# Design review: minibinder variants against spermine/spermidine acetyltransferase

The target was spermine/spermidine acetyltransferase from Vibrionaceae.

Target sequence: MSLELRKINQHNFYEICQLKVAPHQRNLVDTNALSLAEANFMPCAWFKGVYLENVPIGFILINADPERLSLWRLMIDSSRQNKGYGREAIRLLKSELVKEFCVSELYTSVVPGPDSPIDFYISCGFQRTGEWVEGREIELSVSLVA

Starting binder sequence: SKLSEKDAIEIFREYVENTTEEEFEQWLKANRFTKKERAEGMKKFKKAKKFIKEHPNDKEETEKLLKDLMNYIFKLKMKKRQEQ

The two are predicted to dock like this:
């Protein structure tokens, strides 16, 4: 696979904003436009486009608190899903985060239920921490160094 | 890693143009905005969307309305996230 993570800037943000989840997921997942606008209000936003051979296929948003990295958004365009790209994007993300930050874990949280991505994250090496976020989301973490 | 304010506003304009009032209200509910907060958010959203439609070439006022809406919803969302 030939995926890479790219900076998002004035030259490519429109193409990232064209990426879409499936229609039935639109109320469950913020659009990339919302996420990019929100990033300007986060003190520690870190975000990348996911590219397959120069074609944008996904988006990642991290809340990069120096003491605790949290994955806030991961999406792969609906036309590209179920091809292993989400798992590969996580692998690349872990590699980039370990180079840039001095922390050993990446956190995320997911709403439980039939459409939950929890099994996807477990397949990527995440484990339940035993905690809940905001009383409604299951907290997961994965080691960046192991 | 942030886009410029100008670029973020441009992205948000596209969002406002392409999002229905129902979709925006659902987003406010999903993010735990109270009834009062949703009413204020909807007021700002409707004002911006209407102005953009009626005055598509007035960039200065459009940017003011979009910035007002963005400041309201995203600062409040960040505050709610910290309170839990």
């Amino acid at each position: 696979m030939s995926l890479e993570l790219r900076k998002i800037n004035q030259h490519n943000f429109y193409e990232i904003c064209q990426l879409k989840v499936a229609p039935h997921q639109r109320n469950l997942v913020d659009t990339n436009a919302l996420s990019l606008a929100e990033a300007n209000f986060m003190p520690c936003a870190w975000f990348k486009g996911v590219y397959l051979e120069n074609v944008p296929i996904g988006f990642i948003l991290i809340n990069a608190d120096p003491e605790r990295l949290s994955l806030w958004r991961l999406m792969i365009d609906s036309s590209r899903q179920n091809k292993g790209y989400g798992r590969e994007a996580i692998r690349l993300l872990k590699s980039e985060l370990v180079k840039e930050f001095c922390v050993s874990e990446l956190y995320t949280s997911v709403v439980p239920g039939p459409d939950s991505p929890i099994d996807f994250y477990i397949s990527c090496g995440f484990q339940r921490t035993g905690e809940w976020v905001e009383g409604r989301e299951i907290e997961l973490s994965v080691s960046l160094v192991a | 890693s942030k886009l410029s304010e100008k670029d973020a506003i441009e992205i948000f304009r596209e969002y406002v143009e392409n999002t229905t009032e129902e979709e925006f209200e659902q987003w406010l509910k999903a993010n735990r905005f109270t009834k009062k907060e949703r009413a204020e958010g909807m007021k700002k959203f409707k004002k911006a969307k209407k102005f953009i439609k009626e005055h598509p070439n007035d960039k200065e006022e459009t940017e003011k309305l979009l910035k007002d809406l963005m400041n309201y919803i995203f600062k409040l969302k960040m505050k709610k996230r910290q309170e839990q």

All structures and binding outcomes described here were computed, and none was measured.

## 1. Q26T

The first candidate carried Q26T, in the binder's second helix, and was predicted to bind about as well as the starting design. Gln26 had only grazed target Asn27, whereas the shorter, branched threonine rested against it. The closer contact brought no evident benefit, and the starting design remained the current lead.

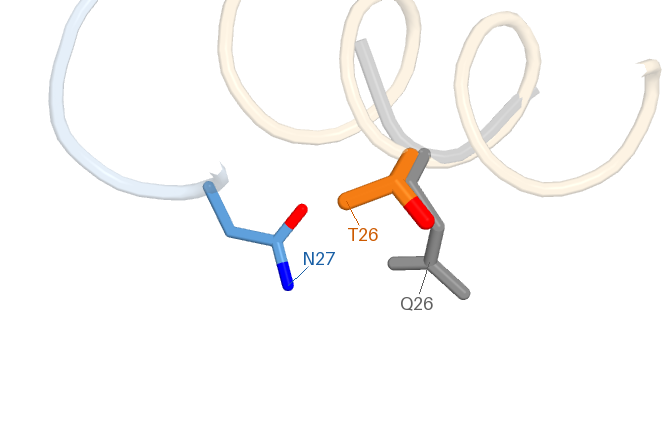
Q26T beside target Asn27, with the old side chain in gray, the new one in orange and the target in blue. Here and below, any dashes link polar atoms that lie close in one sampled model; the text goes by what most predictions agree on, which may be fewer bonds.

## 2. Y15W

Y15W, in the first helix, was predicted to diminish binding sharply and was dropped. Tyr15 had lain against target Leu34. Tryptophan kept that contact, reached target Val29 and Ala33, and hydrogen-bonded to the Val29 backbone. Other contacts appeared elsewhere, but the hydrogen bonds from the binder's Leu3 backbone to target Asn40 and from binder Glu10 to target Tyr14 disappeared. The larger ring may have made room for itself by shifting the binder, at a cost its new contacts could not repay.

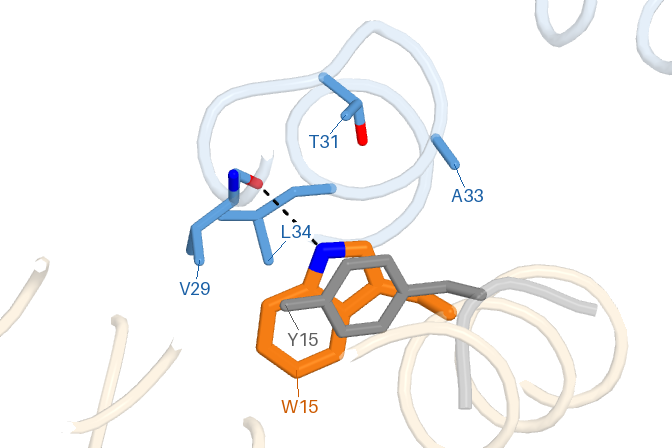
Y15W with target Val29, Thr31, Ala33 and Leu34.

## 3. L3T

With L3T in its N-terminal loop, this candidate was expected to be a far weaker binder, and it was set aside. Leu3 had nestled against target Asn9, Phe13 and Leu36 while its backbone hydrogen-bonded to target Asn40. The variant could not be placed reliably on the target, so its contacts were unknown. Threonine was probably too short and polar to cover the hydrophobic surface that leucine had occupied.

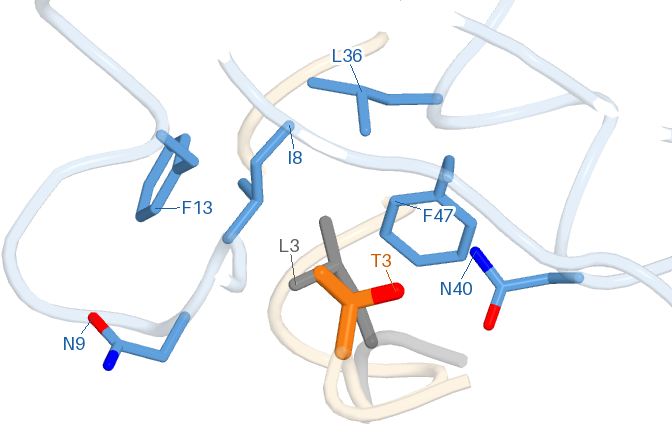
L3T among target Ile8, Asn9, Phe13, Leu36, Asn40 and Phe47.

## 4. M70V

The fourth-helix mutation M70V was predicted to diminish binding greatly, leaving the starting design in the lead. Met70 had leaned on target Phe41, a ring also contacted by binder Asn71, Phe74 and Lys75. No trustworthy bound arrangement emerged with valine. Its shorter reach may have left a gap beside the ring, and its branching near the backbone may have suited the helix less well.

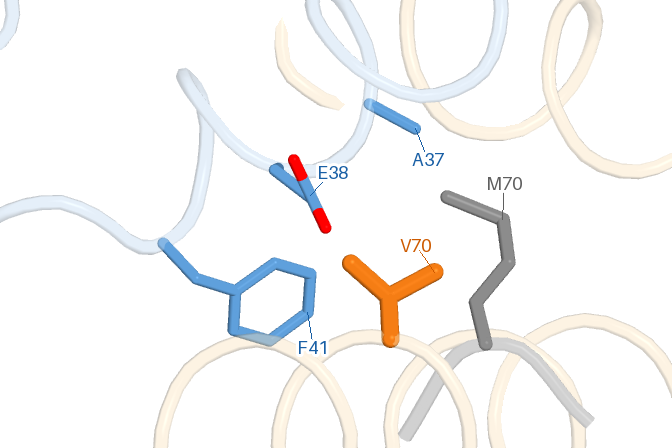
M70V near target Ala37, Glu38 and Phe41.

## 5. K77N

A much weaker binder was expected from K77N, also in the fourth helix, and the mutation was not kept. Lys77 had formed salt bridges with target Asp30 and Glu38, despite the positive charge of target Arg73 nearby. The asparagine variant had no dependable placement on the target. A short, neutral amide presumably could not replace a long, charged side chain between those acidic groups.

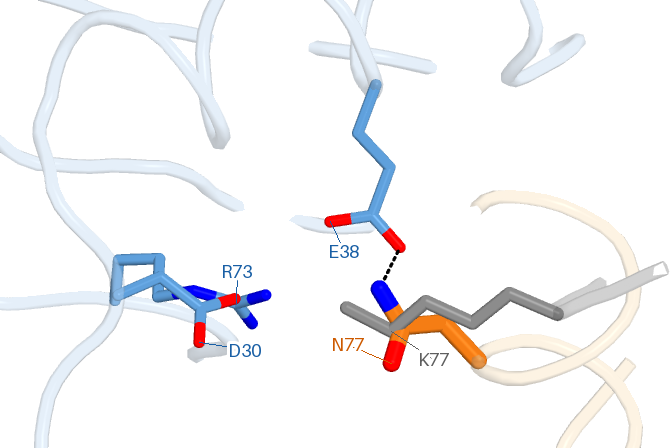
K77N with target Asp30, Glu38 and Arg73.

## 6. L76K

L76K, in the fourth helix, was predicted to boost binding, and this candidate became the current lead. Neither Leu76 nor the lysine replacing it made a persistent contact with the target, so the contacts did not explain the gain. Lysine might have suited a partly exposed position better, or added a distant attraction to the target's acidic residues.

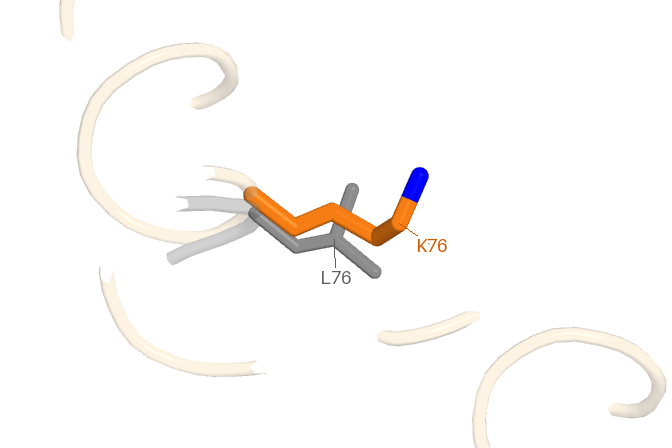
L76K, with no target residue near enough to be drawn.

## 7. D7Y

Adding D7Y to the first helix of the L76K lead was predicted to diminish binding, so aspartate stayed. Both Asp7 and Tyr7 sat against target Gln10 and Phe13, meaning that the aromatic ring found no new partner. Farther along the helix, binder Glu14 lost its hydrogen bond to target Gln18. The extra bulk may have nudged the helix out of its preferred position.

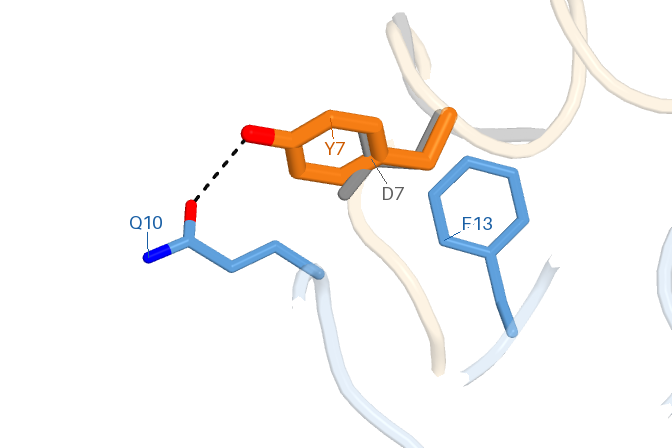
D7Y beside target Gln10 and Phe13.

## 8. A30K

A30K, in the second helix, left predicted binding essentially unchanged, and the current lead stood. The backbone of binder Ala30 had hydrogen-bonded to target Arg136. Lysine preserved that bond and added a salt bridge to target Asp30. Such a pair can yield little when the charges must shed water and a flexible side chain must hold still, which may have been the case here.

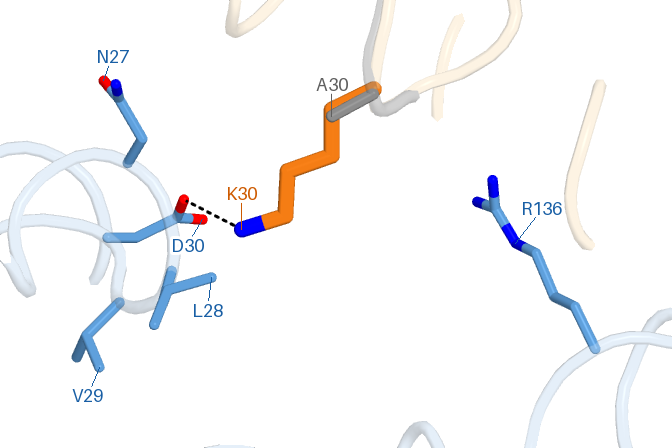
A30K with target Asn27, Leu28, Val29, Asp30 and Arg136.

## 9. F12Y and R32A

This candidate combined F12Y in the first helix with R32A in the loop after the second. It was expected to be neither a stronger nor a weaker binder, and neither mutation was retained. Tyr12 kept phenylalanine's contact with target Ala37 and added a hydrogen bond to target Asn40. Ala32 gave up arginine's hydrogen bond to the backbone of target Glu134, but also removed a positive charge from beside target Arg136.

Elsewhere, binder Ile11 reached target Ala37, while binder Lys2 lost its hold on target Asn40 and Met42, and binder Leu3 left target Leu36. Gains and losses may have cancelled, but the effects of the two mutations could not be separated.

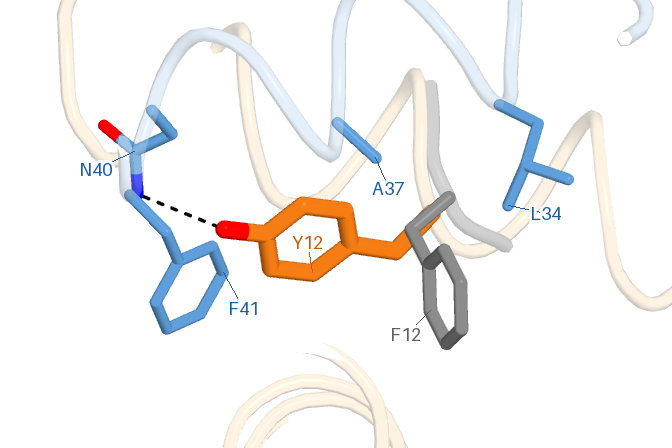
F12Y near target Leu34, Ala37, Asn40 and Phe41.

## 10. W27Y

With W27Y in the second helix, binding was predicted to stay about level, and the current lead was unchanged. Trp27 had hydrogen-bonded to target Asp30 and rested on target Leu34. Tyrosine touched both without making the bond. Binder Arg32 settled against target Arg136, while hydrogen bonds from binder Glu14, Ala30 and Arg32 to the target lapsed. The even result suggested that none of these bonds was indispensable.

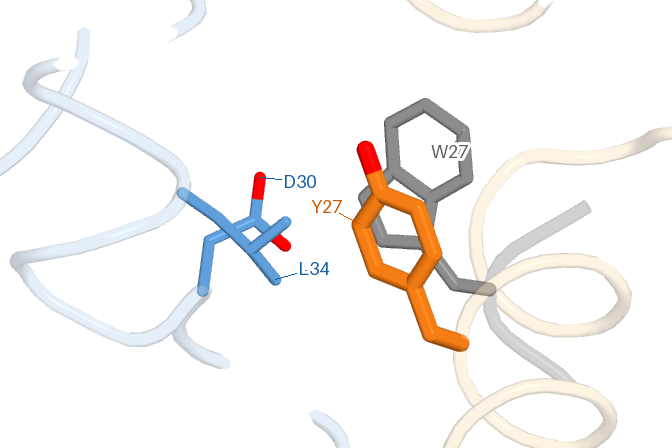
W27Y beside target Asp30 and Leu34.

## 11. E10D

The first-helix mutation E10D was predicted neither to boost nor to diminish binding and was not adopted. In the current lead, Glu10 only brushed target Phe13, and the shorter aspartate had no lasting target contact. The backbone hydrogen bond from binder Ala30 to target Arg136 also disappeared. The glutamate seemed to have contributed little that shortening could take away.

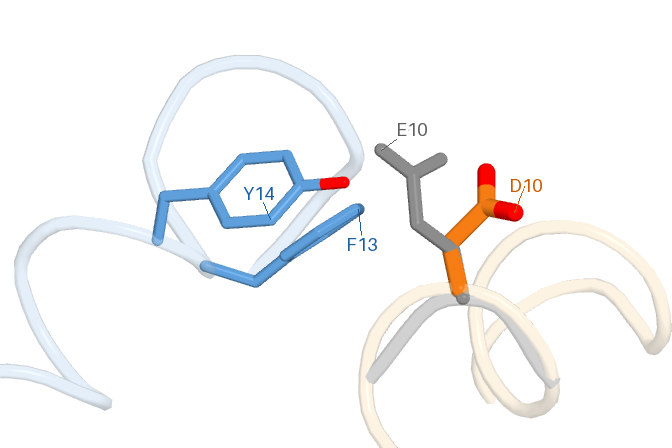
E10D with target Phe13 and Tyr14.

## 12. K2Y and K75A

Pairing K2Y in the N-terminal loop with K75A in the fourth helix gave a candidate expected to be a weaker binder, so both lysines stayed. Lys2 had lain against target Asn40 and hydrogen-bonded to the backbone of target Met42, whereas tyrosine merely skimmed target Ile8 and Phe47. Ala75 lost lysine's contact with target Phe41.

Binder Ser1 gained a contact with target Phe47, but the losses included the backbone hydrogen bond from binder Leu3 to target Asn40. A rearranged N-terminus, thinner cover over target Phe41, or both could have been responsible.

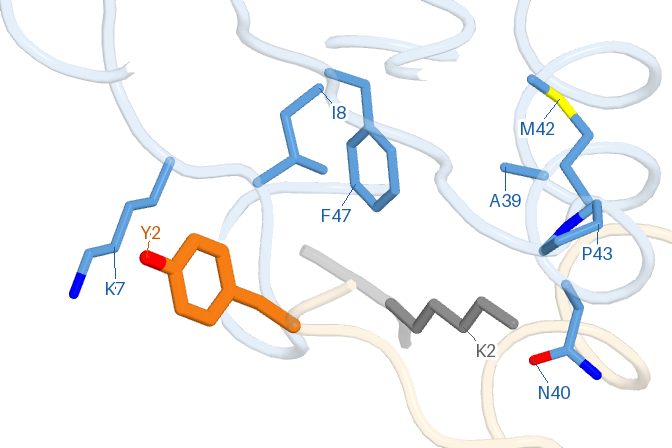
K2Y among target Lys7, Ile8, Ala39, Asn40, Met42, Pro43 and Phe47.

## 13. E10K

Reversing a first-helix charge with E10K made no appreciable difference to predicted binding, and the current lead was kept. Lys10, like glutamate, made only glancing contact with target Phe13. Together with the aspartate result, this suggested a peripheral position with little preference for either charge.

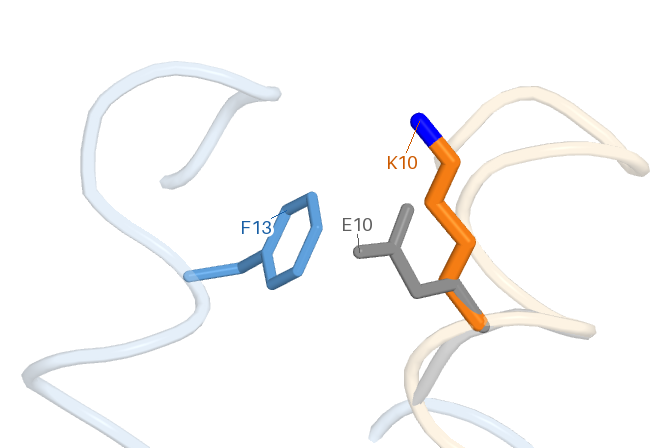
E10K beside target Phe13.

## 14. Q84K

Q84K, at the binder's C-terminus, was expected to give an equally strong binder and was not carried forward. Gln84 had rested against target Glu134, while lysine scarcely reached it and formed no salt bridge. A chain end may have been too mobile to hold the opposite charges together.

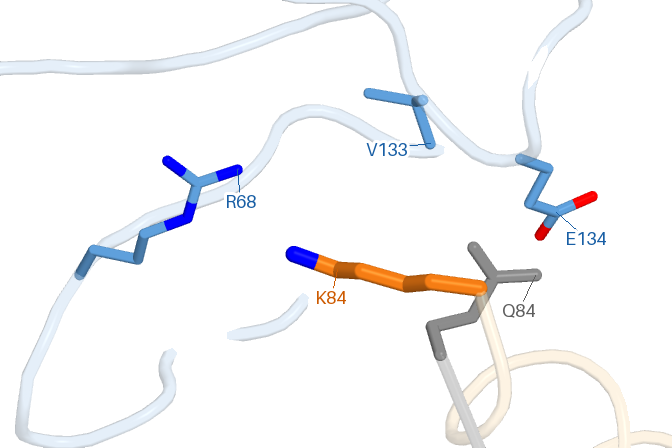
Q84K near target Arg68, Val133 and Glu134.

## 15. F12H

F12H, in the first helix, was predicted to diminish binding severely and was discarded. Histidine contacted target Ala37 just as Phe12 had. Elsewhere, binder Arg32 lost its hydrogen bond to the backbone of target Glu134, and binder Met78 parted from target Glu38. These changes hardly explained so large a drop. The site may have needed a larger, more hydrophobic ring, which would also fit the tolerance of tyrosine alongside R32A.

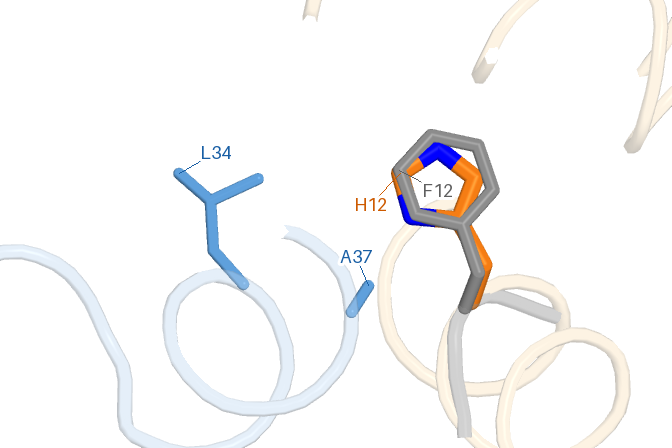
F12H with target Leu34 and Ala37.

## 16. I11V

The candidate with I11V in the first helix was expected to be a stronger binder and became the current lead, retaining L76K. Ile11 had fitted against target Phe13, Cys17, Ala33 and Leu36. Valine exchanged the Ala33 contact for one with target Ala37 and kept the rest. Binder Lys2 also reached target Ala39, while binder Glu14 left target Tyr14. Removing a little bulk may have let the helix sit more comfortably on this hydrophobic surface.

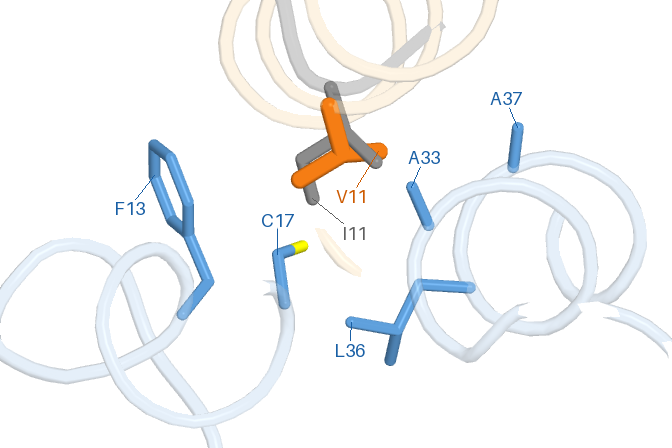
I11V among target Phe13, Cys17, Ala33, Leu36 and Ala37.

## 17. R32D

The loop mutation R32D was predicted to leave binding much as it was and did not displace the current lead. Arg32 had made a salt bridge with target Glu134 and a hydrogen bond to its backbone, while lying near the like charge of target Arg136. Aspartate reversed the arrangement, pairing with Arg136 and facing the like charge of Glu134. Binder Val11 also lost target Ala37, and binder Ala30 its bond to target Arg136. With opposite target charges so close together, either binder charge probably met both attraction and repulsion.

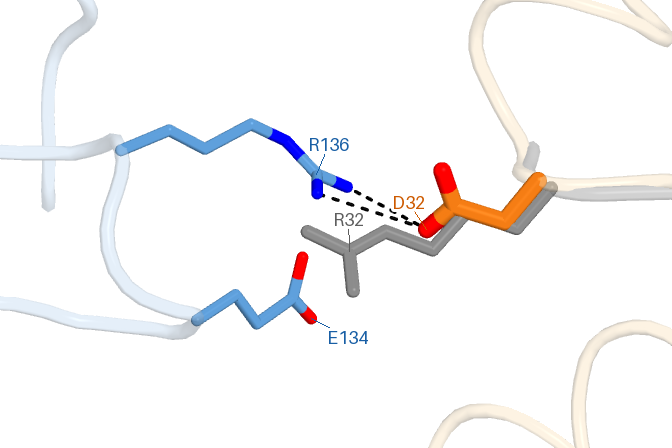
R32D beside target Glu134 and Arg136.

## 18. W27M

A binder of similar strength was expected from W27M in the second helix, so tryptophan remained. Methionine stayed against target Leu34 but lacked the hydrogen bond to target Asp30. Binder Lys2 and Val11 also shed some contacts. Tryptophan, tyrosine and methionine all touched target Leu34 and fared alike, suggesting that hydrophobic cover sufficed here without a ring or a hydrogen bond.

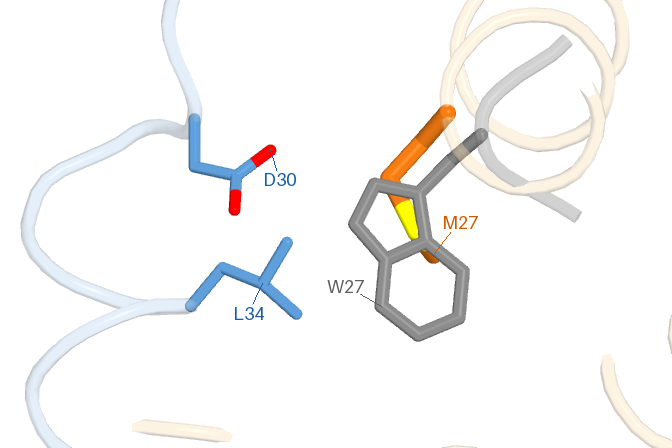
W27M with target Asp30 and Leu34.

## 19. V11A and A30K

Together, V11A in the first helix and A30K in the second were predicted to boost binding, and both entered the current lead. Val11 had contacted target Phe13, Cys17, Leu36 and Ala37, of which alanine kept only Phe13. Binder Lys30 added a salt bridge to target Asp30 and preserved the backbone hydrogen bond to target Arg136.

Binder Phe12 now reached target Leu34 and binder Glu14 reached target Ala33, although binder Lys2 lost its contact with target Ala39 and its hydrogen bonds to the target backbone. The smaller side chain may have let the first helix settle closer. A30K alone had been neutral in an earlier lead, which hinted at a role for alanine, but V11A was never tried alone and the gain belonged to the pair.

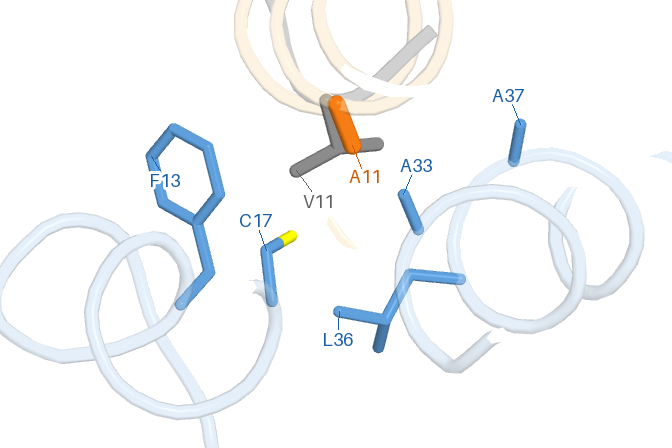
V11A among target Phe13, Cys17, Ala33, Leu36 and Ala37.

## The resulting design

Candidate 19 was the best overall. It differed from the start by I11A, A30K and L76K, had a confidently modelled interface, and was expected to be a far stronger binder than the starting design.

Final binder sequence: SKLSEKDAIEAFREYVENTTEEEFEQWLKKNRFTKKERAEGMKKFKKAKKFIKEHPNDKEETEKLLKDLMNYIFKKKMKKRQEQ

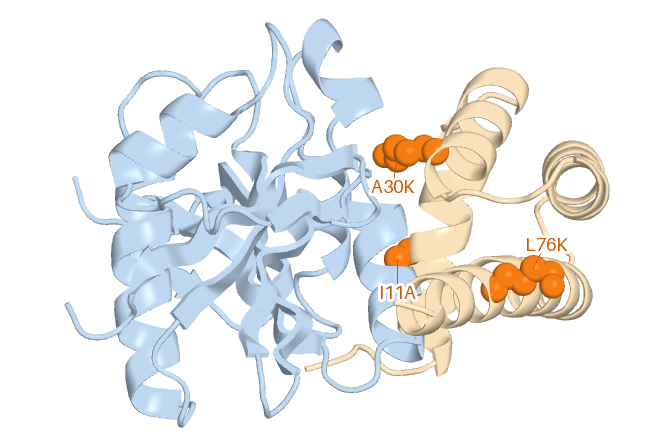
The whole final complex, with the target in pale blue, the binder in pale orange and the side chains that differ from the start as orange spheres.

## What the target wants from a binder

The predictions favored hydrophobic cover over target Phe13, Leu34, Leu36, Ala37 and Phe41. On the binder, that meant leucine at position 3, a large hydrophobic ring such as phenylalanine at 12, tyrosine rather than tryptophan at 15, and the reach of methionine at 70. Binder Phe74 spanned much of the same surface, though it was never varied. At binder position 11, smaller side chains were favored: valine over isoleucine, and then alanine in company with Lys30.

Among charged contacts, the clearest preference was for binder Lys77 between target Asp30 and Glu38. Lysine was also favored at binder position 76, without any steady target contact. Binder positions 10, 26, 32 and 84 tolerated the substitutions tried, and position 27 accepted other sizeable side chains that still reached target Leu34.

The predictions argued against shortening binder Leu3, Met70 or Lys77, placing histidine at 12, adding aromatic bulk at 7 or 15, and combining K2Y with K75A. Extra hydrogen bonds or salt bridges did not reliably improve predicted binding. The favored designs kept the main hydrophobic contacts and the Lys77 salt bridges, with a small side chain where the first helix met the target at binder position 11.